Nanobody edits against a Pseudomonas acyl carrier protein

The target was an acyl carrier protein from an unclassified Pseudomonas, a member of the family that carries growing acyl chains between enzymes.

Target sequence: MDILSVELEIDRQVICVLAATLFVGRRQVEVESRLVEDLYMDSISMVEVVMALNEMFGIELSESGVEEWKTVKDICILVREMSLMR

Starting nanobody (125 residues): QVQLVESGGGSVQAGGSLRLSCAASGSTSSIKAYGWFRQAPGKEREGVAALNAVTDSIYYANSVKGRFTVSLDNAKNTVYLQMNSLKPEDTALYYCAAAKYLRVLGLEPENYDYWGQGTQVTVSA

Folding the sequences together gives this model.
């Protein structure tokens, strides 16, 4: 699987995790979706999302990276980086 | 803390069918993906089919597309591999594997954390 296919698969996985954690349909979560304005996330749901991503991907998302999240794309980029690093 | 037990292997003539089963036990709620792999004598282990339990994505090796079908019964924590139109080239030890984390799913053995002991499939001409 090439690098572009790997990144798209990670994005798809992130979307599925977000949809499950936020109790919304997968089609309601897009890469361009804004976390607060479109997905109605608050500080509690942000914690739940971070916990879910760490558990599902086996990573430890940093506090500073999480604070900069505005869109689903921001999450995808960070999960790609954490998942492809050793 | 996950155990995988394969069954359903055996000997068949070319053109025949077999159905492999892989029963998962232990911390099965932690499993994110299942894979079927095989290894023929003198060859490297290769991916056959994979199922991502989170995304429902299914992947097949080109050599088995249209002949093999992977499925999952979540209630029984059992993954199946239906093998139709078997060829002598399908002769191998077949392994069930499971992944603890979401990573690149694909058919790469490195992405899987738990492995069964294998079940032999022998296809005679």
């Amino acid at each position: 699987m090439d690098i572009l296919s790997v990144e798209l698969e990670i994005d798809r996985q992130v979307i599925c995790v977000l949809a499950a954690t936020l109790f919304v349909g997968r089609r309601q979560v897009e890469v361009e979706s804004r976390l607060v304005e479109d997905l109605y996330m608050d500080s509690i749901s942000m914690v739940e999302v971070v916990m879910a991503l760490n558990e599902m991907f086996g990573i430890e998302l940093s506090e500073s990276g999480v604070e900069e999240w505005k869109t689903v794309k921001d999450i995808c980029i960070l999960v790609r980086e954490m998942s492809l690093m050793r | 803390q996950v155990q995988l037990v394969e069954s359903g292997g055996g000997s068949v003539q070319a053109g025949g069918s077999l159905r492999l089963s892989c029963a998962a036990s232990g911390s099965t709620s932690s499993i994110k993906a299942y894979g079927w792999f095989r290894q023929a004598p003198g060859k490297e282990r290769e991916g056959v089919a994979a199922l991502n339990a989170v995304t429902d994505s299914i992947y097949y090796a080109n050599s088995v597309k249209g002949r093999f079908t992977v499925s999952l019964d979540n209630a029984k924590n059992t993954v199946y591999l239906q093998m139709n139109s078997l060829k002598p080239e399908d002769t191998a030890l077949y392994y069930c594997a499971a992944a603890k984390y979401l990573r690149v799913l694909g058919l790469e053995p490195e992405n899987y954390d738990y492995w069964g002991q294998g079940t032999q499939v022998t296809v005679s001409a």

The site was mostly helical. With both chains numbered sequentially, the binder's CDR2 lay against target Glu9, Arg12, Gln13, Cys16, Arg26 and Met56. CDR3 met target Val6, Gln13 and Met56 through Gly58, and CDR1 also touched Met56.

All structures were predicted, and every effect on binding was computed from them rather than measured. Each step edited the binder's parent sequence, the best design so far, and edits were carried forward only where stated.

1. In CDR2, Ser57 to Arg was paired with Tyr59 to Phe. The serine had hydrogen-bonded to target Arg12, the tyrosine to target Glu9. Against the starting design, the variant was predicted to bind tighter and became the parent sequence. Arg57 formed a salt bridge with Glu9 and packed against it and Arg12, while Phe59 rested on target Met1 and Glu9. The bridge may have outweighed repulsion from Arg12, though neither edit was tested alone.

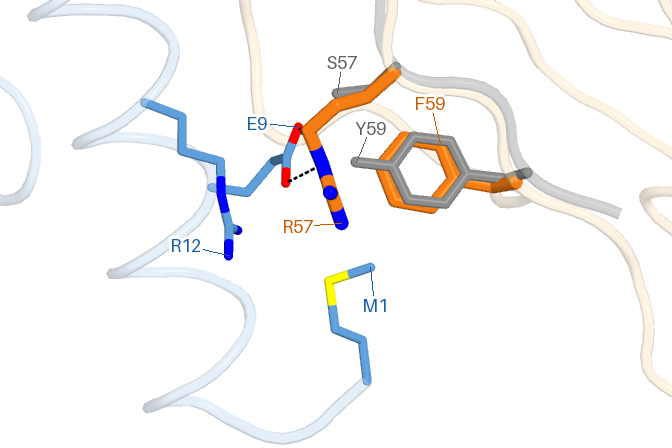
Ser57 to Arg and Tyr59 to Phe, with old side chains gray, new ones orange, and target Met1, Glu9 and Arg12 blue. The close-ups each come from a single predicted structure, whose polar contacts are dashed; the discussion ignores those that don't recur across predictions.

2. In CDR3, Val104 to Ile was combined with Gly106 to Tyr. The valine had packed against target Val6, and the glycine had no steady contact. The pair was flagged as making little difference to predicted affinity, so the parent sequence stayed. Ile104 touched target Val6 and Ile10, Tyr106 hydrogen-bonded to and leaned on target Gln13, and binder Leu105 reached target Met1. The added contacts brought no net benefit.

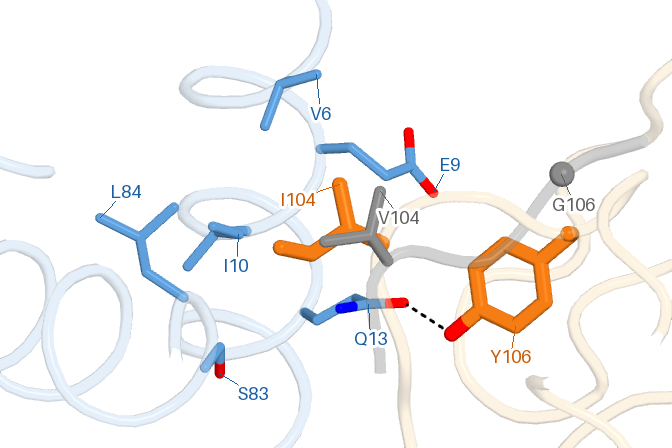
Val104 to Ile and Gly106 to Tyr near target Val6, Ile10 and Gln13.

3. Gly106 to Tyr was tried alone, at a position still without a steady partner. Versus the parent sequence, it bound better in the model and was carried forward. Tyr106 hydrogen-bonded to target Gln13. Binder Arg103 gained a hydrogen bond to the target Phe57 backbone, and binder Val104 and Leu105 reached target Glu9 and Met1, respectively. Tyrosine probably helped settle the loop, a benefit that Ile104 had apparently cancelled in step 2.

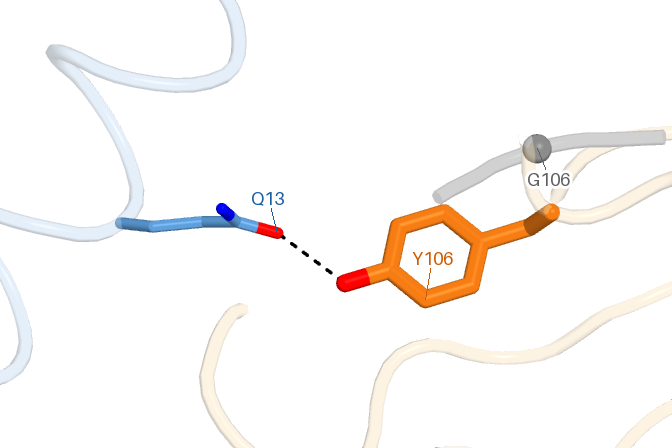
Gly106 to Tyr beside target Gln13.

4. Asn52 to Ser in CDR2 came with Tyr101 to Glu in CDR3. The asparagine had hydrogen-bonded to target Gln13, and the tyrosine had lain against target Phe57 and Gly58. Compared with the parent sequence, this variant was predicted to bind far more weakly. It had no reliable pose. Serine may have been too short to reach Gln13, or glutamate too polar for the Phe57 patch.

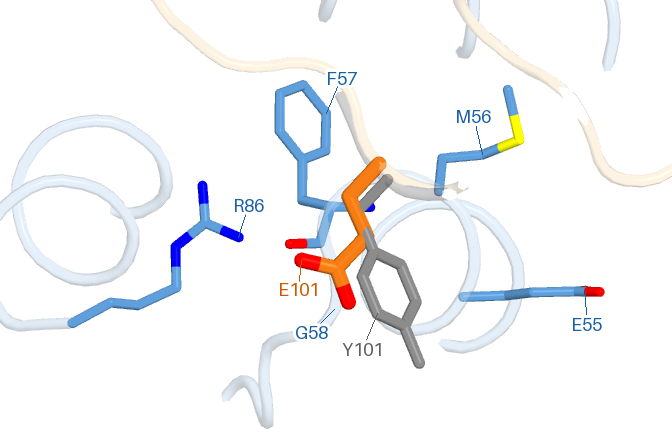
Tyr101 to Glu, overlaid on the parent pose, near target Phe57 and Gly58.

5. Phe59 to Leu and Tyr106 to Val replaced one ring that packed against target Glu9 and another that hydrogen-bonded to target Gln13. The pair drew a flag for a large predicted affinity loss. The binder could not be placed with confidence. Valine cannot supply tyrosine's hydrogen bond and leucine lacks a flat face, so either could have contributed.

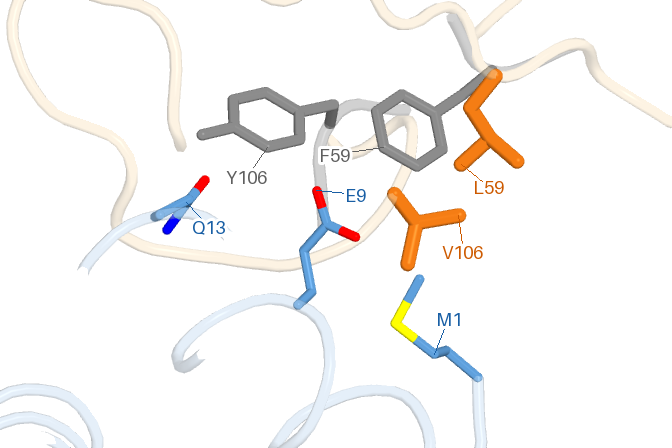
Phe59 to Leu and Tyr106 to Val, overlaid on the parent pose, with target Met1, Glu9 and Gln13.

6. Val54 to Ile was paired with Phe59 to Tyr, restoring the original residue at 59. In CDR2, the valine had touched target Met56 and made a backbone hydrogen bond to target Arg26, while the phenylalanine rested on target Glu9. Versus the parent sequence, the pair was computed to bind better, and both edits were kept. Ile54 retained valine's contacts, and Tyr59 added a hydrogen bond to Glu9. Binder Arg57 stopped packing against Glu9 but kept its salt bridge, and binder Arg103 lost its bond to target Phe57. The restored hydroxyl or a fuller fit against Met56 could explain the gain.

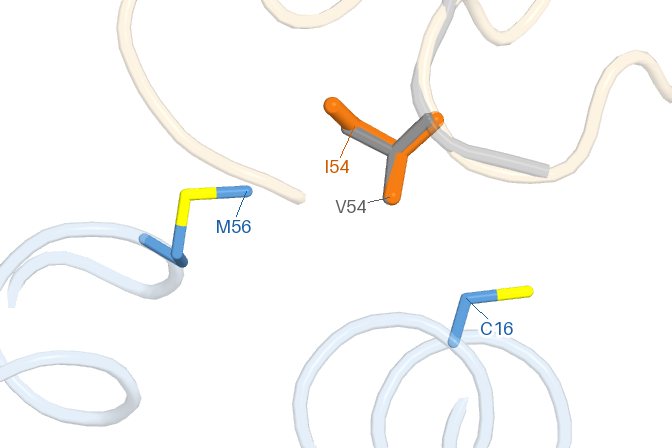
Val54 to Ile beside target Cys16 and Met56.

7. Tyr101 to Arg changed the ring that covered target Phe57 and Gly58. Set against the parent sequence, the variant was expected to bind much more weakly. Arg101 touched Gly58 but no longer Phe57, suggesting that a flexible, charged chain was a poor substitute for ring-against-ring packing.

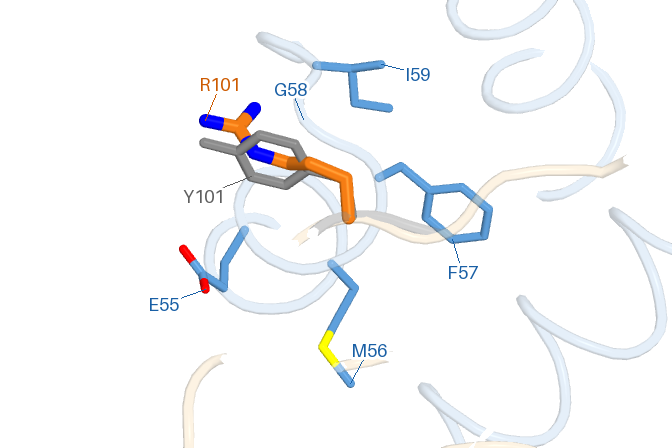
Tyr101 to Arg near target Met56, Phe57 and Gly58.

8. Tyr101 to Val was combined with Arg103 to Gln. The tyrosine had covered target Phe57 and Gly58, while the arginine made a backbone hydrogen bond to target Gln13 and sat near the like-charged target Arg86. The flag here was a steep drop in predicted affinity. Val101 kept both partners and Gln103 kept the backbone bond, though binder Val104 lost target Glu9. These contacts explained little, but valine's smaller surface may have mattered.

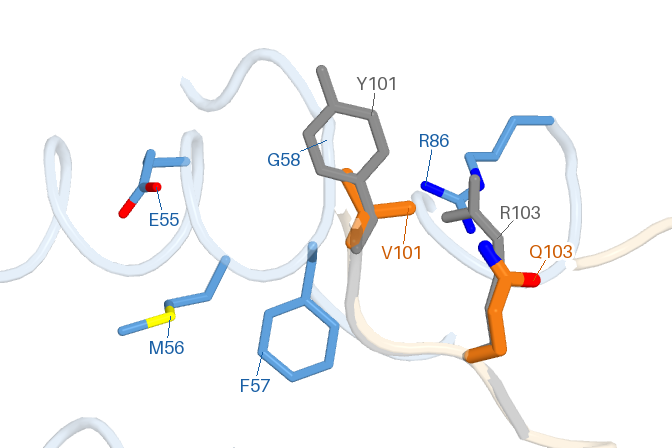
Tyr101 to Val and Arg103 to Gln with target Phe57, Gly58 and Arg86.

9. Tyr101 to Gln put a neutral amide in place of the ring on target Phe57 and Gly58. Versus the parent sequence, it bound far worse in the model. No dependable pose emerged. Since glutamine is uncharged, losing the ring seemed a better explanation for the results at 101 than charge alone.

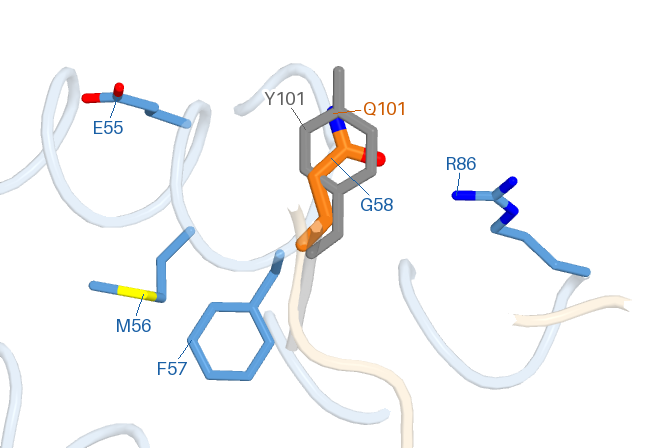
Tyr101 to Gln near target Phe57 and Gly58.

10. Tyr101 to Leu came with Leu102 to His. Beside the tyrosine's patch on target Phe57 and Gly58, Leu102 had packed against target Gln13, Met56 and Phe57, sharing a backbone-to-backbone hydrogen bond with Met56. Relative to the parent sequence, the variant was predicted to bind much more weakly. Its placement was uncertain. Histidine may have suited that largely nonpolar spot poorly, but the missing ring at 101 could have been enough.

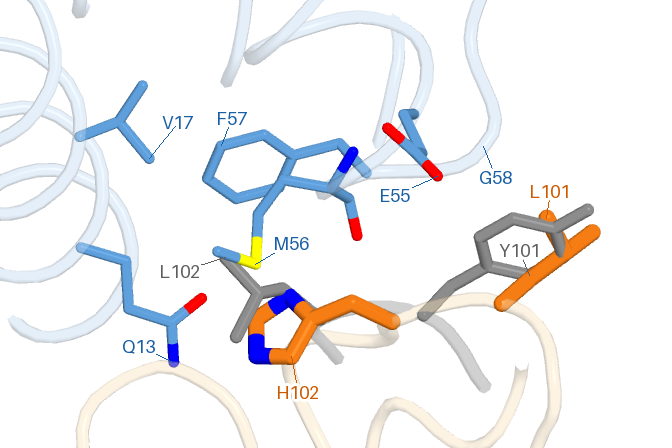
Tyr101 to Leu and Leu102 to His with target Gln13, Met56, Phe57 and Gly58.

11. Asn52 to Pro was paired with Arg57 to Lys. The asparagine had hydrogen-bonded to target Gln13, and the arginine had bridged to target Glu9 while lying against target Arg12. The pair was flagged for a large computed affinity loss. Pro52 had no steady contact, and Lys57 lost the bridge while staying near Arg12's positive charge. Binder Lys32 and Ile54 picked up target Glu55 and Cys16, respectively, which apparently could not replace the two polar links.

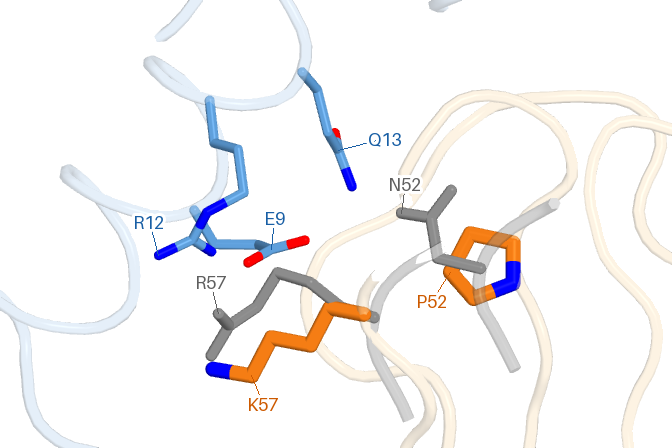
Asn52 to Pro and Arg57 to Lys with target Glu9, Arg12 and Gln13.

12. Asp56 to Leu in CDR2 was combined with Val104 to Ile. The aspartate had formed a salt bridge with target Arg26, and the valine had nestled against target Val6, Glu9 and Ile10. Versus the parent sequence, modelled binding was far worse. No pose was convincing. Ile104 had cost much less in steps 2 and 3's comparison, so the lost acid was the likelier cause.

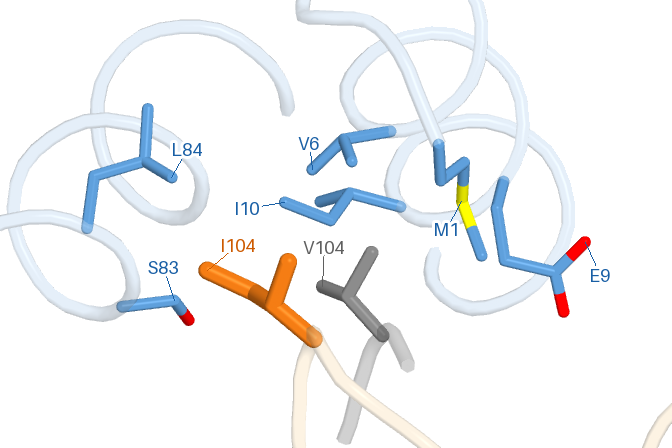
Val104 to Ile near target Val6, Glu9 and Ile10.

13. Ile54 to Val came with Tyr59 to Ile. Ile54 had contacted target Met56 and, through a backbone bond, Arg26. The tyrosine had both packed against and hydrogen-bonded to target Glu9. Next to the parent sequence, this variant was expected to bind far more weakly. It had no trustworthy pose. Earlier parents had tolerated Val54, which pointed toward position 59.

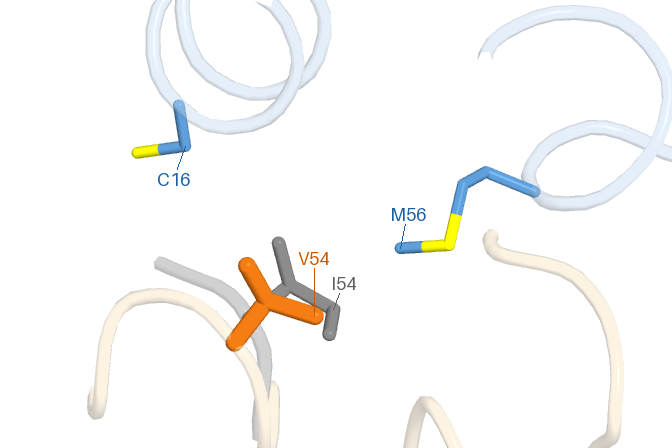
Ile54 to Val, overlaid on the parent pose, beside target Cys16 and Met56.

14. Tyr59 to Ile alone removed the ring and hydroxyl that met target Glu9. The edit was flagged for a large loss in predicted affinity. Ile59 found no steady partner, and binder Asn52 lost its hydrogen bond to target Gln13. This edit could thus account for step 13, and the ring may also have supported neighboring CDR2 contacts.

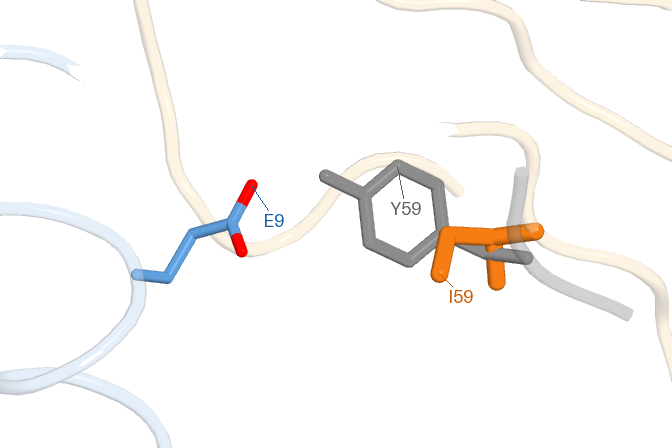
Tyr59 to Ile beside target Glu9.

15. Tyr59 to His was paired with Leu102 to Met. The tyrosine had engaged target Glu9, and the leucine target Gln13, Met56 and Phe57. Versus the parent sequence, the pair was computed to bind much worse. Met102 preserved leucine's contacts and binder Arg103 regained its bond to the target Phe57 backbone. However, His59 only grazed Glu9, and binder Asn52 again lost Gln13. The smaller ring at 59 was the likelier cause, though it was not isolated.

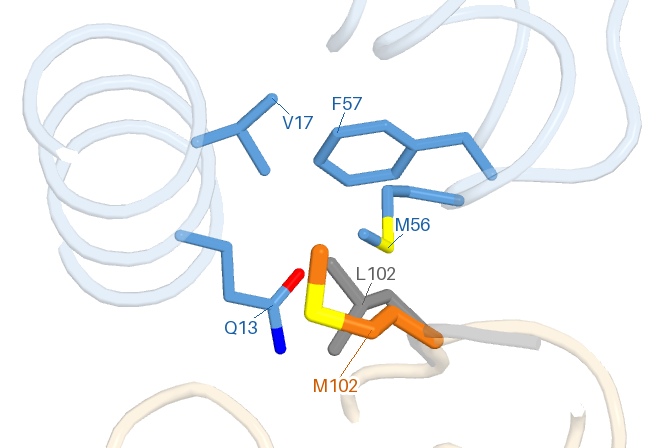
Leu102 to Met with target Gln13, Val17, Met56 and Phe57.

16. Ile54 to Gln was combined with Arg103 to Met. The isoleucine had touched target Met56 and the arginine had sat near target Arg86, with backbone hydrogen bonds to target Arg26 and Gln13, respectively. Against the parent sequence, the variant was predicted to bind far more weakly. The model gave no firm placement. A polar amide may have suited Met56 poorly, but the edits' effects could not be separated.

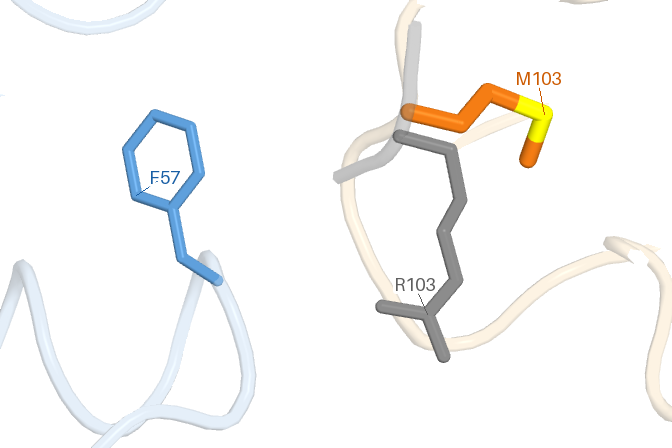
Arg103 to Met, overlaid on the parent pose, near target Phe57.

17. Asp56 to Tyr replaced the acid paired with target Arg26. This edit was flagged for a large modelled affinity loss. Tyr56 made no lasting target contact. Together with step 12, this suggested that Arg26 needed an opposite charge, for which neither aromatic nor aliphatic bulk could substitute.

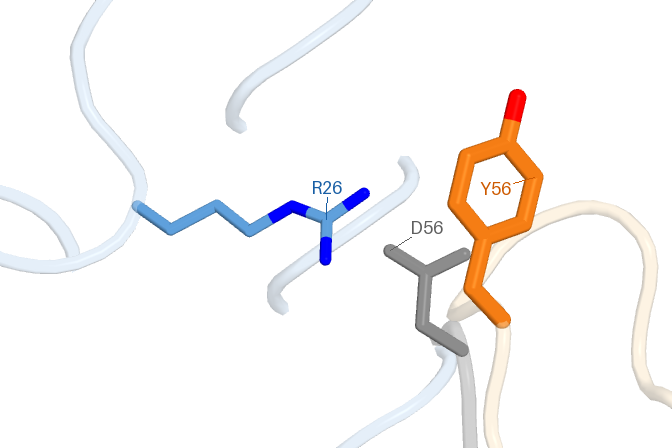
Asp56 to Tyr beside target Arg26.

18. Lys32 to Leu in CDR1 came with Val104 to Lys. Lys32 had rested on target Met56, and the valine on target Val6, Glu9 and Ile10. Versus the parent sequence, predicted binding was far worse. The pose was unresolved. A charge beside nonpolar Val6 and Ile10 was a plausible cost, although Leu32 may have contributed.

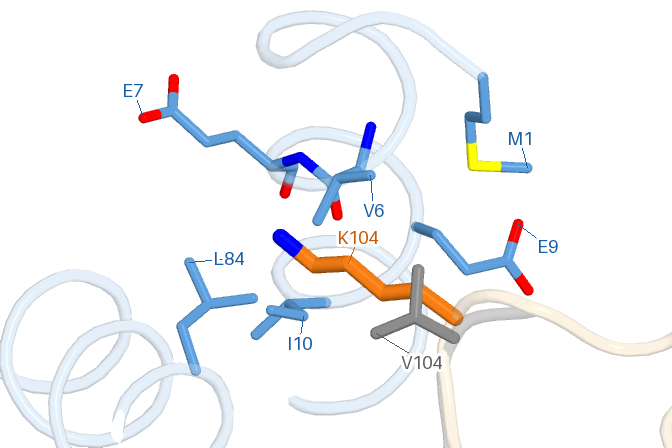
Val104 to Lys, overlaid on the parent pose, near target Val6, Glu9 and Ile10.

The best design overall came from step 6, carrying Val54 to Ile, Ser57 to Arg and Gly106 to Tyr. It was predicted to bind far better than the start, with a confidently modelled interface.

Final sequence: QVQLVESGGGSVQAGGSLRLSCAASGSTSSIKAYGWFRQAPGKEREGVAALNAITDRIYYANSVKGRFTVSLDNAKNTVYLQMNSLKPEDTALYYCAAAKYLRVLYLEPENYDYWGQGTQVTVSA

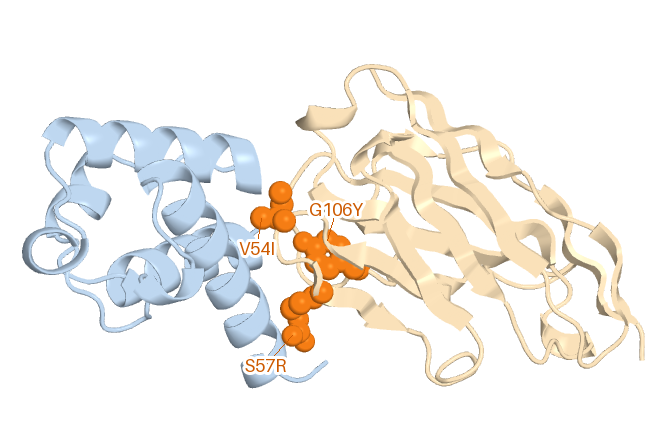
The final complex, with the target pale blue, the binder pale orange, and side chains differing from the start as orange spheres.

Against this target, the predictions favored polar pairing flanked by nonpolar packing. In CDR2, that meant an acid at binder position 56 for target Arg26, and arginine at 57 with a six-membered ring at 59 for target Glu9. Target Gln13 took hydrogen bonds from binder Asn52, Tyr106 and the backbone at 103. For packing, the favored design placed Tyr101 on target Phe57 and Gly58, Ile54 and Leu102 against target Met56, and compact Val104 against target Val6 and Ile10.

Single edits argued most clearly against losing the rings at 59 and 101 or the acid at 56. Paired edits gave less certain warnings against replacing Asn52, Arg57 or Arg103, and against polar side chains at 54, 102 and 104.